# Substitutions in an antibody Fv against Clostridium YabP

A phenylalanine on a β-strand, followed directly by a run of acidic residues, marks this site on YabP, a sporulation protein from Clostridium. The binder is an antibody Fv. Every structure and binding outcome here comes from prediction, not measurement.

Target sequence: MEENITRSEKSELKLEDRRVLTVTGVLEVINFDEEKINLNTILGALQILGECLKINKIDVKDGNVSISGKIKALNYKTHQKKKRKKLSIFKRLQKRD

Starting binder: VH: EVQLVESGGGLVQPKGSLKLSCAASGFTFSDYFFNWVRQAPGKGLEWVARIFMFSGRYVTYYADSVKDRFTISRDDSQSMLYLQMNNLKTEDTAMYYCVRSSGDYWGQGTSVTVSS VL: DIQMTQSPASLSASVGETVTITCRASGNLYWVLAWFQQKQGKSPQLLVYNDNYFTDGVPSRFSGSGSGTQYSLKINSLQPEDFGSYYCQHENSFSWTFGGGTKLEIK

Predicted structure:
Amino acid sequence: MEENITRSEKSELKLEDRRVLTVTGVLEVINFDEEKINLNTILGALQILGECLKINKIDVKDGNVSISGKIKALNYKTHQKKKRKKLSIFKRLQKRD
Amino acid sequence: EVQLVESGGGLVQPKGSLKLSCAASGFTFSDYFFNWVRQAPGKGLEWVARIFMFSGRYVTYYADSVKDRFTISRDDSQSMLYLQMNNLKTEDTAMYYCVRSSGDYWGQGTSVTVSS
Amino acid sequence: DIQMTQSPASLSASVGETVTITCRASGNLYWVLAWFQQKQGKSPQLLVYNDNYFTDGVPSRFSGSGSGTQYSLKINSLQPEDFGSYYCQHENSFSWTFGGGTKLEIK
Repeated sequence: MEENITRSEKSELKLEDRRVLTVTGVLEVINFDEEKINLNTILGALQILGECLKINKIDVKDGNVSISGKIKALNYKTHQKKKRKKLSIFKRLQKRD
Repeated sequence: EVQLVESGGGLVQPKGSLKLSCAASGFTFSDYFFNWVRQAPGKGLEWVARIFMFSGRYVTYYADSVKDRFTISRDDSQSMLYLQMNNLKTEDTAMYYCVRSSGDYWGQGTSVTVSS
Repeated sequence: DIQMTQSPASLSASVGETVTITCRASGNLYWVLAWFQQKQGKSPQLLVYNDNYFTDGVPSRFSGSGSGTQYSLKINSLQPEDFGSYYCQHENSFSWTFGGGTKLEIK
């Protein structure tokens, strides 16, 4: 119940040189292309805008997403409901390569 | 000026094969993701396939209606997107569009007719 | 899978009227709804992306609204160049789903 969702969970953003972004606490990759990446996180939906954006990898266990490209904006919608799903799809994509 | 030009459509018999091409110009092709979308005569739009970058590699995904019969591919050195269509069915009859990214540019389409 | 139900399927209206096209999703959406316009004999064109962002050159008489499961595209003071078909579209991480379309005829 509510104890499970509040314990030890954090969502952090680490942005290096506006070229590499690591996001933790990711629940879902909503959609993406080379100019936008929309994520569902435990803190709400997060929109990442930029150029030549790529998702480098996802750590399914911790919900960590690594992104590269020219980062132009980061926008949260704090009213979005949190969900835990769909990251396991990307685990298979990464391992096959 | 961004341009996408499809080619390779035509008349083909059921169970036949056809390869569509999309020539791109006016932008750095390797920086973009692509889709194929089709439209049967007098009908709505139907997404067919997508090719995108994930973890340093191109990954493909397909609508259930074409899975295992169609293959999307690309050649970045030639700025070309392809759709290999195998085991064609009459319901594959449509105009096929090459689509950049989330739909910001569309080609003029190439027509495919599957008929006995 | 999220299903998209678009209404009406067809609509006739006069120049100067205001029309509304509705798209209903079977589940909640975020920044994943787009609207496309397709004029007779032409390729579709993107009007609205990420719910409410309009592409360059779209007249101000077009407006989008909605959230969650229901979205609308409104065209105020309809002009002759606005006729054609309109499609809503849901973009998921791997796939697209289009609504059935609305054919807008101006008379």

Heavy-chain residues carry the prefix H:, light-chain residues carry L:, and unprefixed residues belong to the target. Numbering runs sequentially along each chain and follows no antibody scheme. Each mutant is made from and compared with the parent sequence, the best design so far.

## Mutant 1

Our model estimates that H:Met53Phe leaves binding about the same. Methionine and phenylalanine both rest against Lys54 from this CDR-H2 position, so the ring seems to add little. Elsewhere, H:Tyr61 gains contact with Arg96 while H:Phe54 loses Gln94. The parent sequence stays.

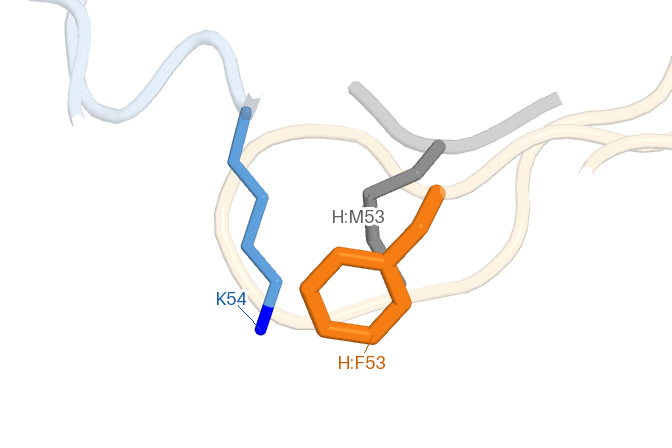
H:Met53Phe beside Lys54, with the old side chain gray, the new one orange and target residues blue. Each close-up shows one of several predicted models, with close polar atoms joined by dashes; some don't hold up in repeat predictions, and the text doesn't count them.

## Mutant 2

If H:Asp104Lys, L:Glu91Gln and L:Phe94Asn are applied, binding is predicted to stay roughly flat. In CDR-H3, H:Lys104 turns a like-charge encounter with Glu35 into a salt bridge. In CDR-L3, L:Gln91 removes a negative charge near Asp33 but trades a salt bridge to Lys36 for a hydrogen bond. L:Asn94 hydrogen-bonds to Arg92, giving up the phenylalanine's packing against Ile89, Phe90 and Leu93. Better charge matching may be offset by lost hydrophobic contact. Nothing is carried forward.

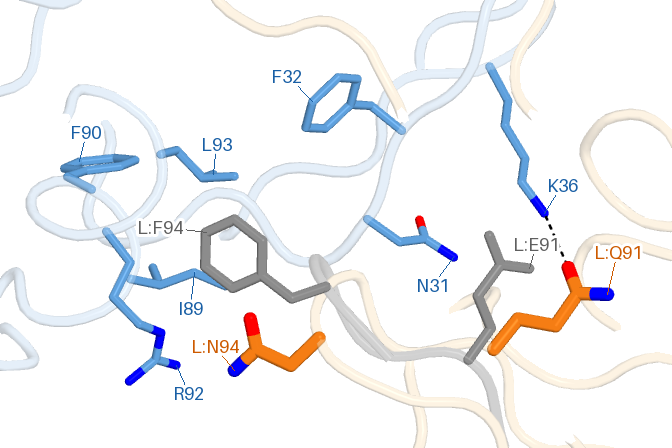
L:Glu91Gln and L:Phe94Asn with Asn31, Lys36, Phe90 and Arg92.

## Mutant 3

Bearing H:Arg50Thr, H:Ser55Leu, H:Val59Asp and L:Ser93Pro, the binder is predicted to bind less strongly. No reliable pose emerges, so only the old contacts offer clues. H:Arg50, H:Ser55 and L:Ser93 all hydrogen-bond to the target's backbone, and H:Val59 touches Leu93. Proline lacks an amide hydrogen and restricts the loop, which could disturb the backbone pairing of L:Ser93 with Ile30. The mutant is dropped.

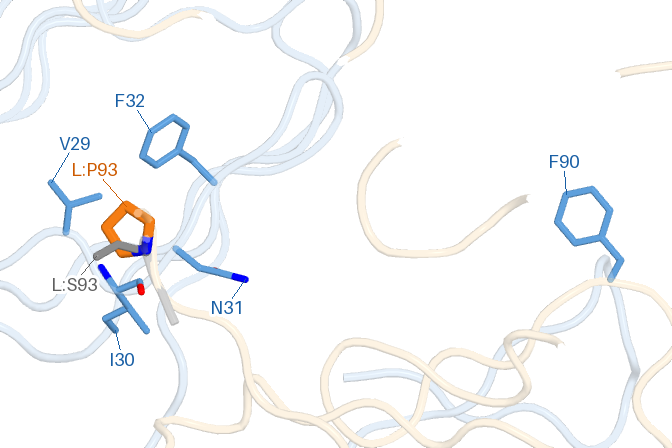
L:Ser93Pro beside Val29, Ile30, Asn31 and Phe32.

## Mutant 4

Our model estimates that H:Phe33His, L:Tyr30Gly, L:Asp51Arg and L:Asn92Asp together greatly diminish binding. The mutant's placement is uncertain. In the parent sequence, H:Phe33 lies against Phe32 and Asp33, L:Tyr30 covers Ile30 and Ala45, and the other two positions only graze the target. Glycine removes that CDR-L1 cover and may loosen the loop, though its share of the loss is unknown. The parent sequence stands.

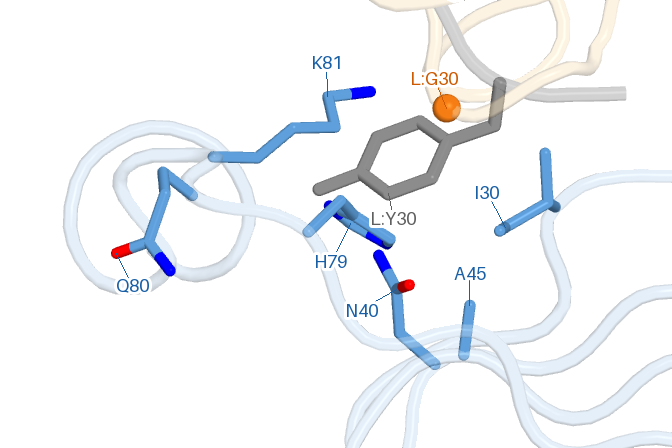
L:Tyr30Gly with Ile30, Ala45 and neighboring target residues.

## Mutant 5

If H:Asp31Arg, H:Phe52Leu and L:Phe94Gln are applied, binding is expected to fall sharply. The original residues contact Cys52, Phe32 and the hydrophobic patch around Phe90, respectively, and their replacements cannot be placed reliably. Mutant 2 tolerates losing the L:Phe94 ring, so suspicion leans toward the heavy-chain substitutions, although neither is isolated. None is kept.

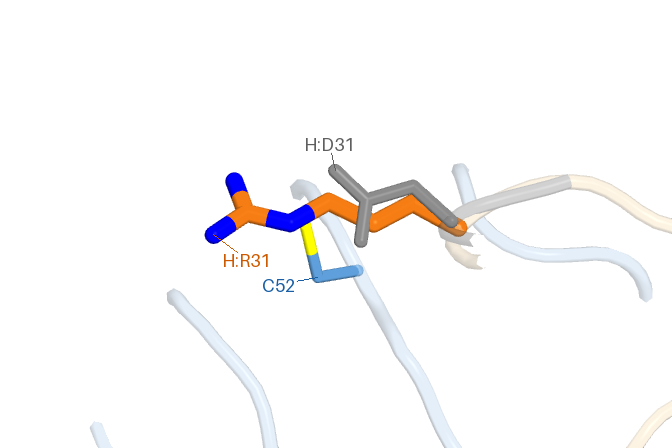
H:Asp31Arg near Cys52, with the mutant laid onto the parent sequence's pose.

## Mutant 6

Bearing H:Tyr32Asn, H:Phe54Tyr, H:Ser102Asp and L:Tyr30Trp, the binder is predicted to bind far less strongly. Its new contacts are unresolved. In the parent sequence, H:Phe54 sits among Ile55, Ile58, Phe90 and Leu93, where a hydroxyl could be costly to bury. H:Ser102 hydrogen-bonds to Lys36 and Asp33, and the latter would probably repel an aspartate. The tyrosine contacts with Glu34, Ile30 and Ala45 are also at risk. The mutant is set aside.

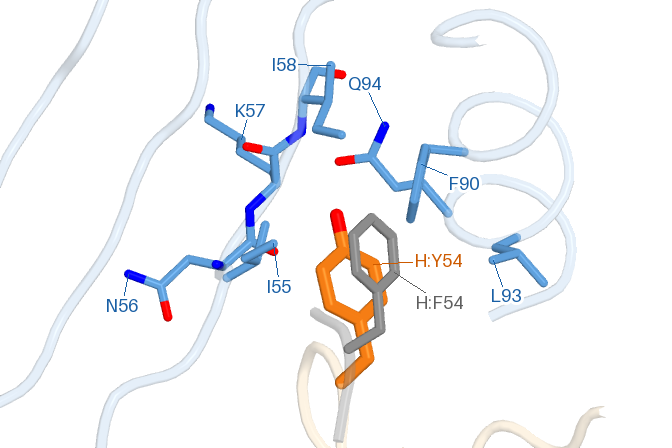
H:Phe54Tyr among Ile55, Ile58, Phe90 and Leu93, with the mutant laid onto the parent sequence's pose.

## Mutant 7

Our model estimates that H:Asp31Ser, H:Ser55Asn and L:Ser93Tyr diminish binding. H:Asp31 originally touches Cys52, while H:Ser55 and L:Ser93 pair backbone to backbone with Ile55 and Ile30. Asparagine or a rigid aromatic ring might fit these close approaches poorly, but there is no dependable structure to check this against. The parent sequence is unchanged.

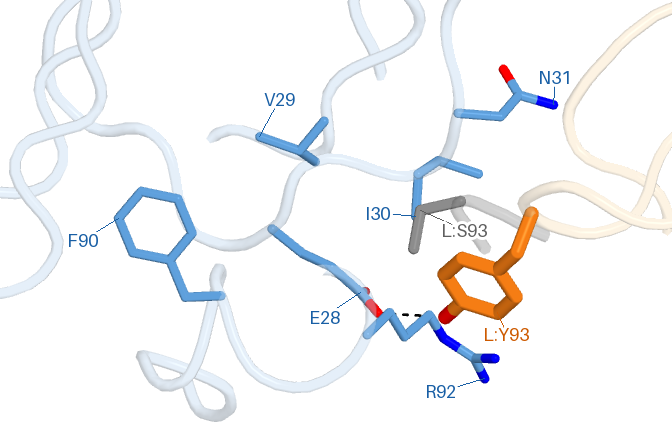
L:Ser93Tyr near Val29, Ile30, Asn31 and Phe90.

## Mutant 8

If H:Phe33Ser, L:Glu91Gln and L:Ser93Leu are applied, binding is predicted to go up. In CDR-H1, H:Ser33 exchanges packing against Phe32 and Asp33 for hydrogen bonds to Glu34. L:Leu93 lays its side chain on Phe32, where serine offered a backbone bond to Ile30. L:Gln91 gives up the Lys36 salt bridge, removes the like charge beside Asp33, and hydrogen-bonds to Asn31 and the Phe32 backbone.

The set plausibly works by presenting neutral polar groups to the acidic run while keeping Phe32 covered. All three substitutions enter the parent sequence.

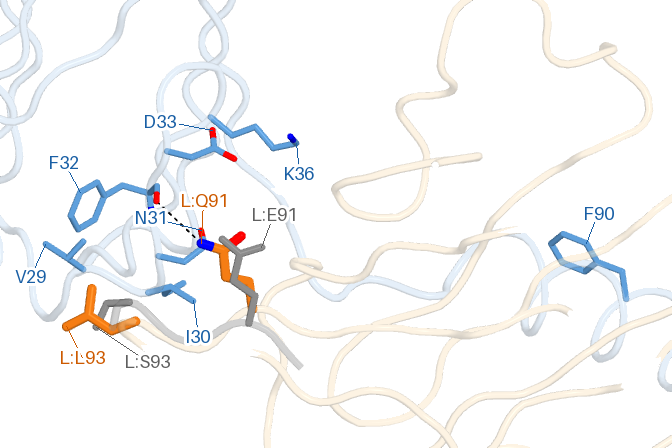
L:Ser93Leu and L:Glu91Gln with Ile30, Asn31, Phe32, Asp33 and Lys36.

## Mutant 9

Bearing H:Phe52Trp, the binder is predicted to bind with about unchanged strength. Either ring leans on Phe32, suggesting that phenylalanine already supplies the useful surface. The light chain picks up contacts with Gln80 and Asn31, but L:Gln91 loses its bond to the Phe32 backbone. H:Phe52 stays.

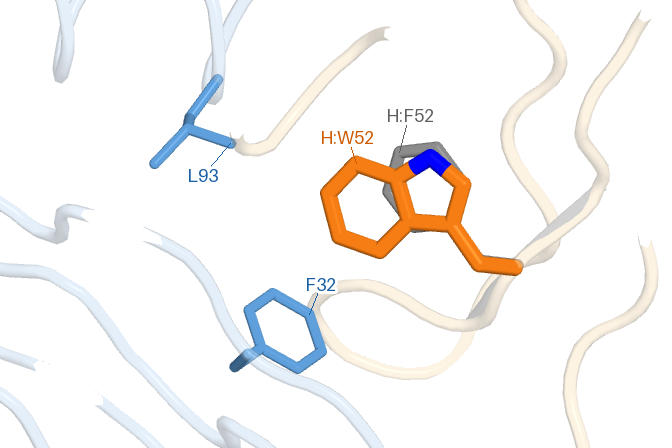
H:Phe52Trp with Phe32 and Leu93, with the old binder laid onto the new pose.

## Mutant 10

Our model estimates that H:Ser55Ala, L:Val32Glu and L:Asn92Ser boost binding. H:Ser55 has no persistent contact in the current parent sequence, whereas alanine recovers the backbone bond with Ile55, and neighboring H:Phe54 settles against that residue too. L:Glu32 touches Ile30 where valine touched Asn38, and L:Ser92 remains marginal. L:Trp31 gains a backbone bond to Asn31, while L:Tyr30 moves from Ile30 to Lys77. Better seating of CDR-H2 is one possible cause. All three substitutions are carried forward.

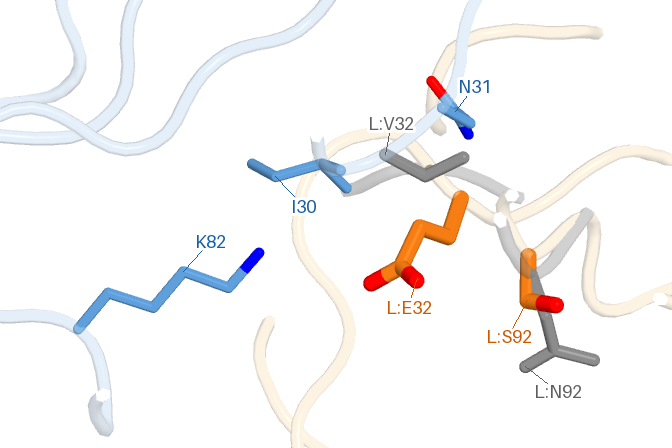
L:Val32Glu and L:Asn92Ser near Ile30, Asn31 and Lys82, with the old binder laid onto the new pose.

## Mutant 11

If H:Phe54Leu is applied, binding is expected to go up. Phenylalanine contacts Ile55, Ile58 and Leu93, while leucine keeps Ile55 and Leu93 and reaches Phe32. Since it comes alone, this substitution earns the credit. A smaller, branched side chain probably fits the hydrophobic pocket better than a flat ring, even though L:Phe94 loses touch with Ile89. H:Leu54 joins the parent sequence.

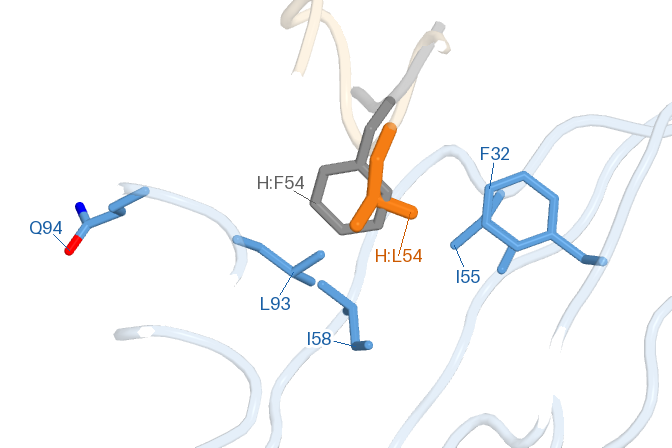
H:Phe54Leu among Phe32, Ile55, Ile58 and Leu93.

## Mutant 12

Bearing H:Ala55His, H:Ser101Thr and H:Ser102Glu, the binder is predicted to bind much less strongly. The three small residues hydrogen-bond to Ile55, Glu34 and Asp33, respectively, and the mutant yields no trustworthy pose. Added bulk may crowd these contacts, and as in mutant 6, an acid replaces the serine facing Asp33. The parent sequence is retained.

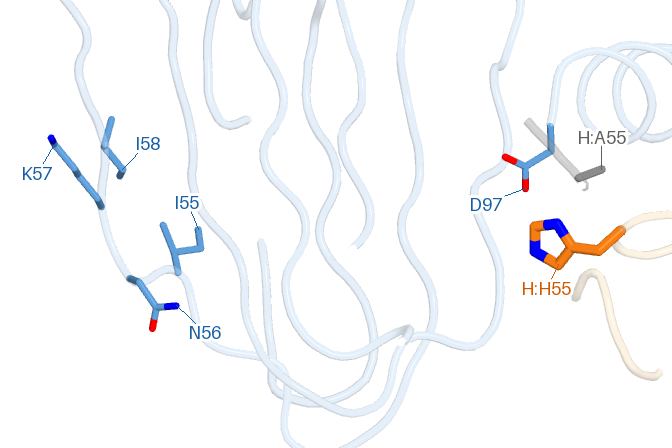
H:Ala55His beside Ile55, Asn56, Lys57 and Ile58.

## Mutant 13

Our model estimates that H:Ser101Gly, L:Tyr30Phe and L:Tyr49Arg diminish binding. Glycine forfeits the hydrogen bond to Glu34, and L:Phe30 contacts Ile30 instead of Lys77 and Lys81. The pose changes, with new salt bridges from the framework residue L:Arg49 to Glu35 and from L:Glu32 to Lys36. These apparently fail to repay the losses, which include the contacts of L:Trp31 with Asn31, Asn38 and Leu46. The mutant is dropped.

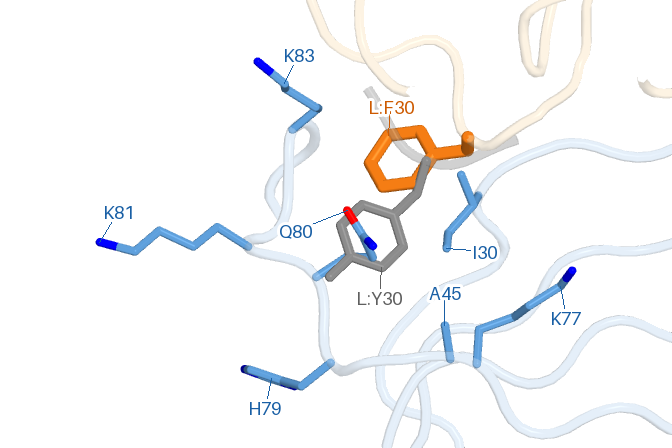
L:Tyr30Phe with Ile30, Ala45, Lys77 and Lys81.

## Mutant 14

If H:Asp104Lys, L:Asn50Gln, L:Tyr53Thr and L:Phe94Asn are applied, binding is predicted to rise. H:Lys104 forms a salt bridge with Glu35, where aspartate had no stable partner. In CDR-L2, the longer L:Gln50 keeps the hydrogen bond to Asn38 and exchanges the one to Lys36 for Gln47. Neither L:Tyr53 nor its replacement engages the target steadily, and L:Asn94 largely lets go of Arg92. H:Arg50 and L:Glu32 take over hydrogen bonding to Asn31.

H:Asp104Lys and L:Phe94Asn bring no net gain in mutant 2, so L:Gln50 or the changed background may matter here. All four substitutions are kept.

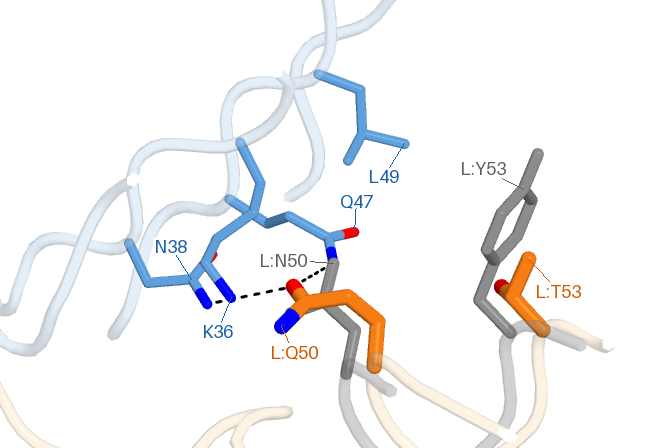
L:Asn50Gln and L:Tyr53Thr with Lys36, Asn38, Gln47 and Leu49.

## Mutant 15

Bearing H:Arg57Ser, L:Leu93Arg and L:Asn94Gly, the binder is expected to bind far less strongly. H:Ser57 removes a like charge near Arg96, and L:Gly94 only brushes the target. L:Arg93 preserves the backbone bond to Ile30 but loses leucine's packing against target residues Val29, Phe32 and Leu93, and the binder repositions. Putting a charge at this hydrophobic patch is a likely cost. The parent sequence stays.

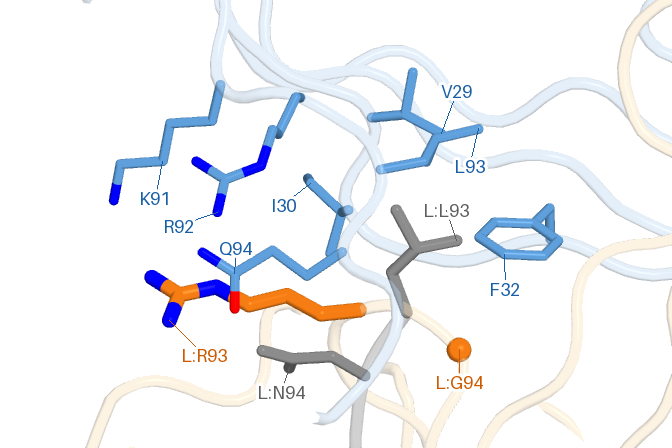
L:Leu93Arg and L:Asn94Gly with target residues Val29, Ile30, Phe32, Arg92 and Leu93.

## Mutant 16

Our model estimates that H:Tyr32Phe, L:Tyr30His and L:Leu93Gly greatly diminish binding. H:Phe32 still lies against Glu34, but L:His30 releases Ile30 and Ala45. L:Gly93 loses both the hydrophobic packing and the Ile30 backbone bond, and the pose moves. The lost contacts point to the light-chain substitutions without separating them. Nothing is carried forward.

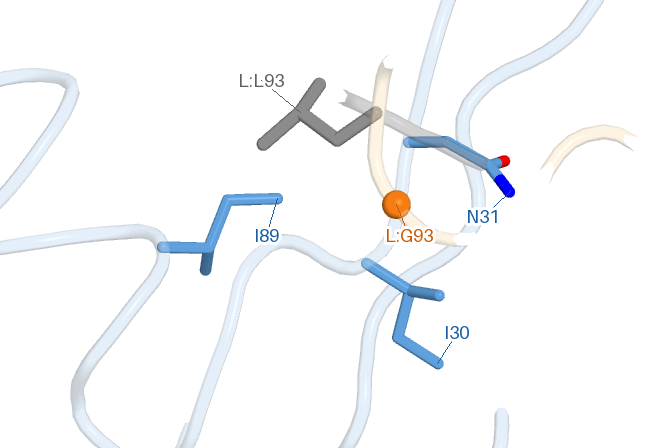
L:Leu93Gly near Ile30, Asn31 and Ile89, with the old binder laid onto the new pose.

## The resulting design

Mutant 14, which also carries the substitutions of mutants 8, 10 and 11, is the best design overall. It is predicted to bind far better than the starting binder, and its interface is modelled with confidence.

Final binder: VH: EVQLVESGGGLVQPKGSLKLSCAASGFTFSDYSFNWVRQAPGKGLEWVARIFMLAGRYVTYYADSVKDRFTISRDDSQSMLYLQMNNLKTEDTAMYYCVRSSGKYWGQGTSVTVSS VL: DIQMTQSPASLSASVGETVTITCRASGNLYWELAWFQQKQGKSPQLLVYQDNTFTDGVPSRFSGSGSGTQYSLKINSLQPEDFGSYYCQHQSLNSWTFGGGTKLEIK

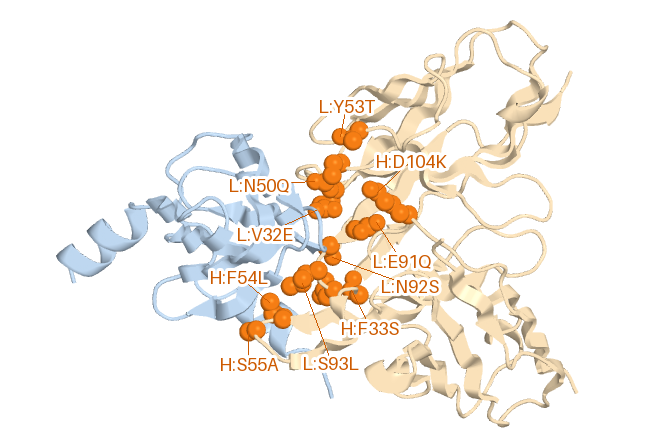
The whole final complex, with the target pale blue, the binder pale orange and side chains that differ from the start as orange spheres.

## What this target wants

The predictions favor a hydrophobic enclosure around Phe32, built from an aromatic ring at H:52 and leucines at H:54 and L:93. Of these, only H:Leu54 shows a gain in isolation. Backbone hydrogen bonds flank this core, from L:Leu93 to Ile30 and from a small residue at H:55 to Ile55.

Along the acidic run, they favor serines at H:33, H:101 and H:102 for Glu34 and Asp33, a lysine at H:104 for Glu35, and a neutral glutamine at L:91. L:Tyr30 and L:Trp31 cover the surface around Ile30 and Ala45. H:Arg50, L:Glu32 and L:Gln50 supply polar partners for Asn31, Lys36, Asn38 and Gln47.

The predictions disfavor acids at H:102, larger residues at H:55, replacement of L:Tyr30, and proline, tyrosine, arginine or glycine at L:93, although each warning rests on mutants with several substitutions. Improved charge pairing appears to help predicted binding only when the hydrophobic core and its surrounding hydrogen bonds stay in place.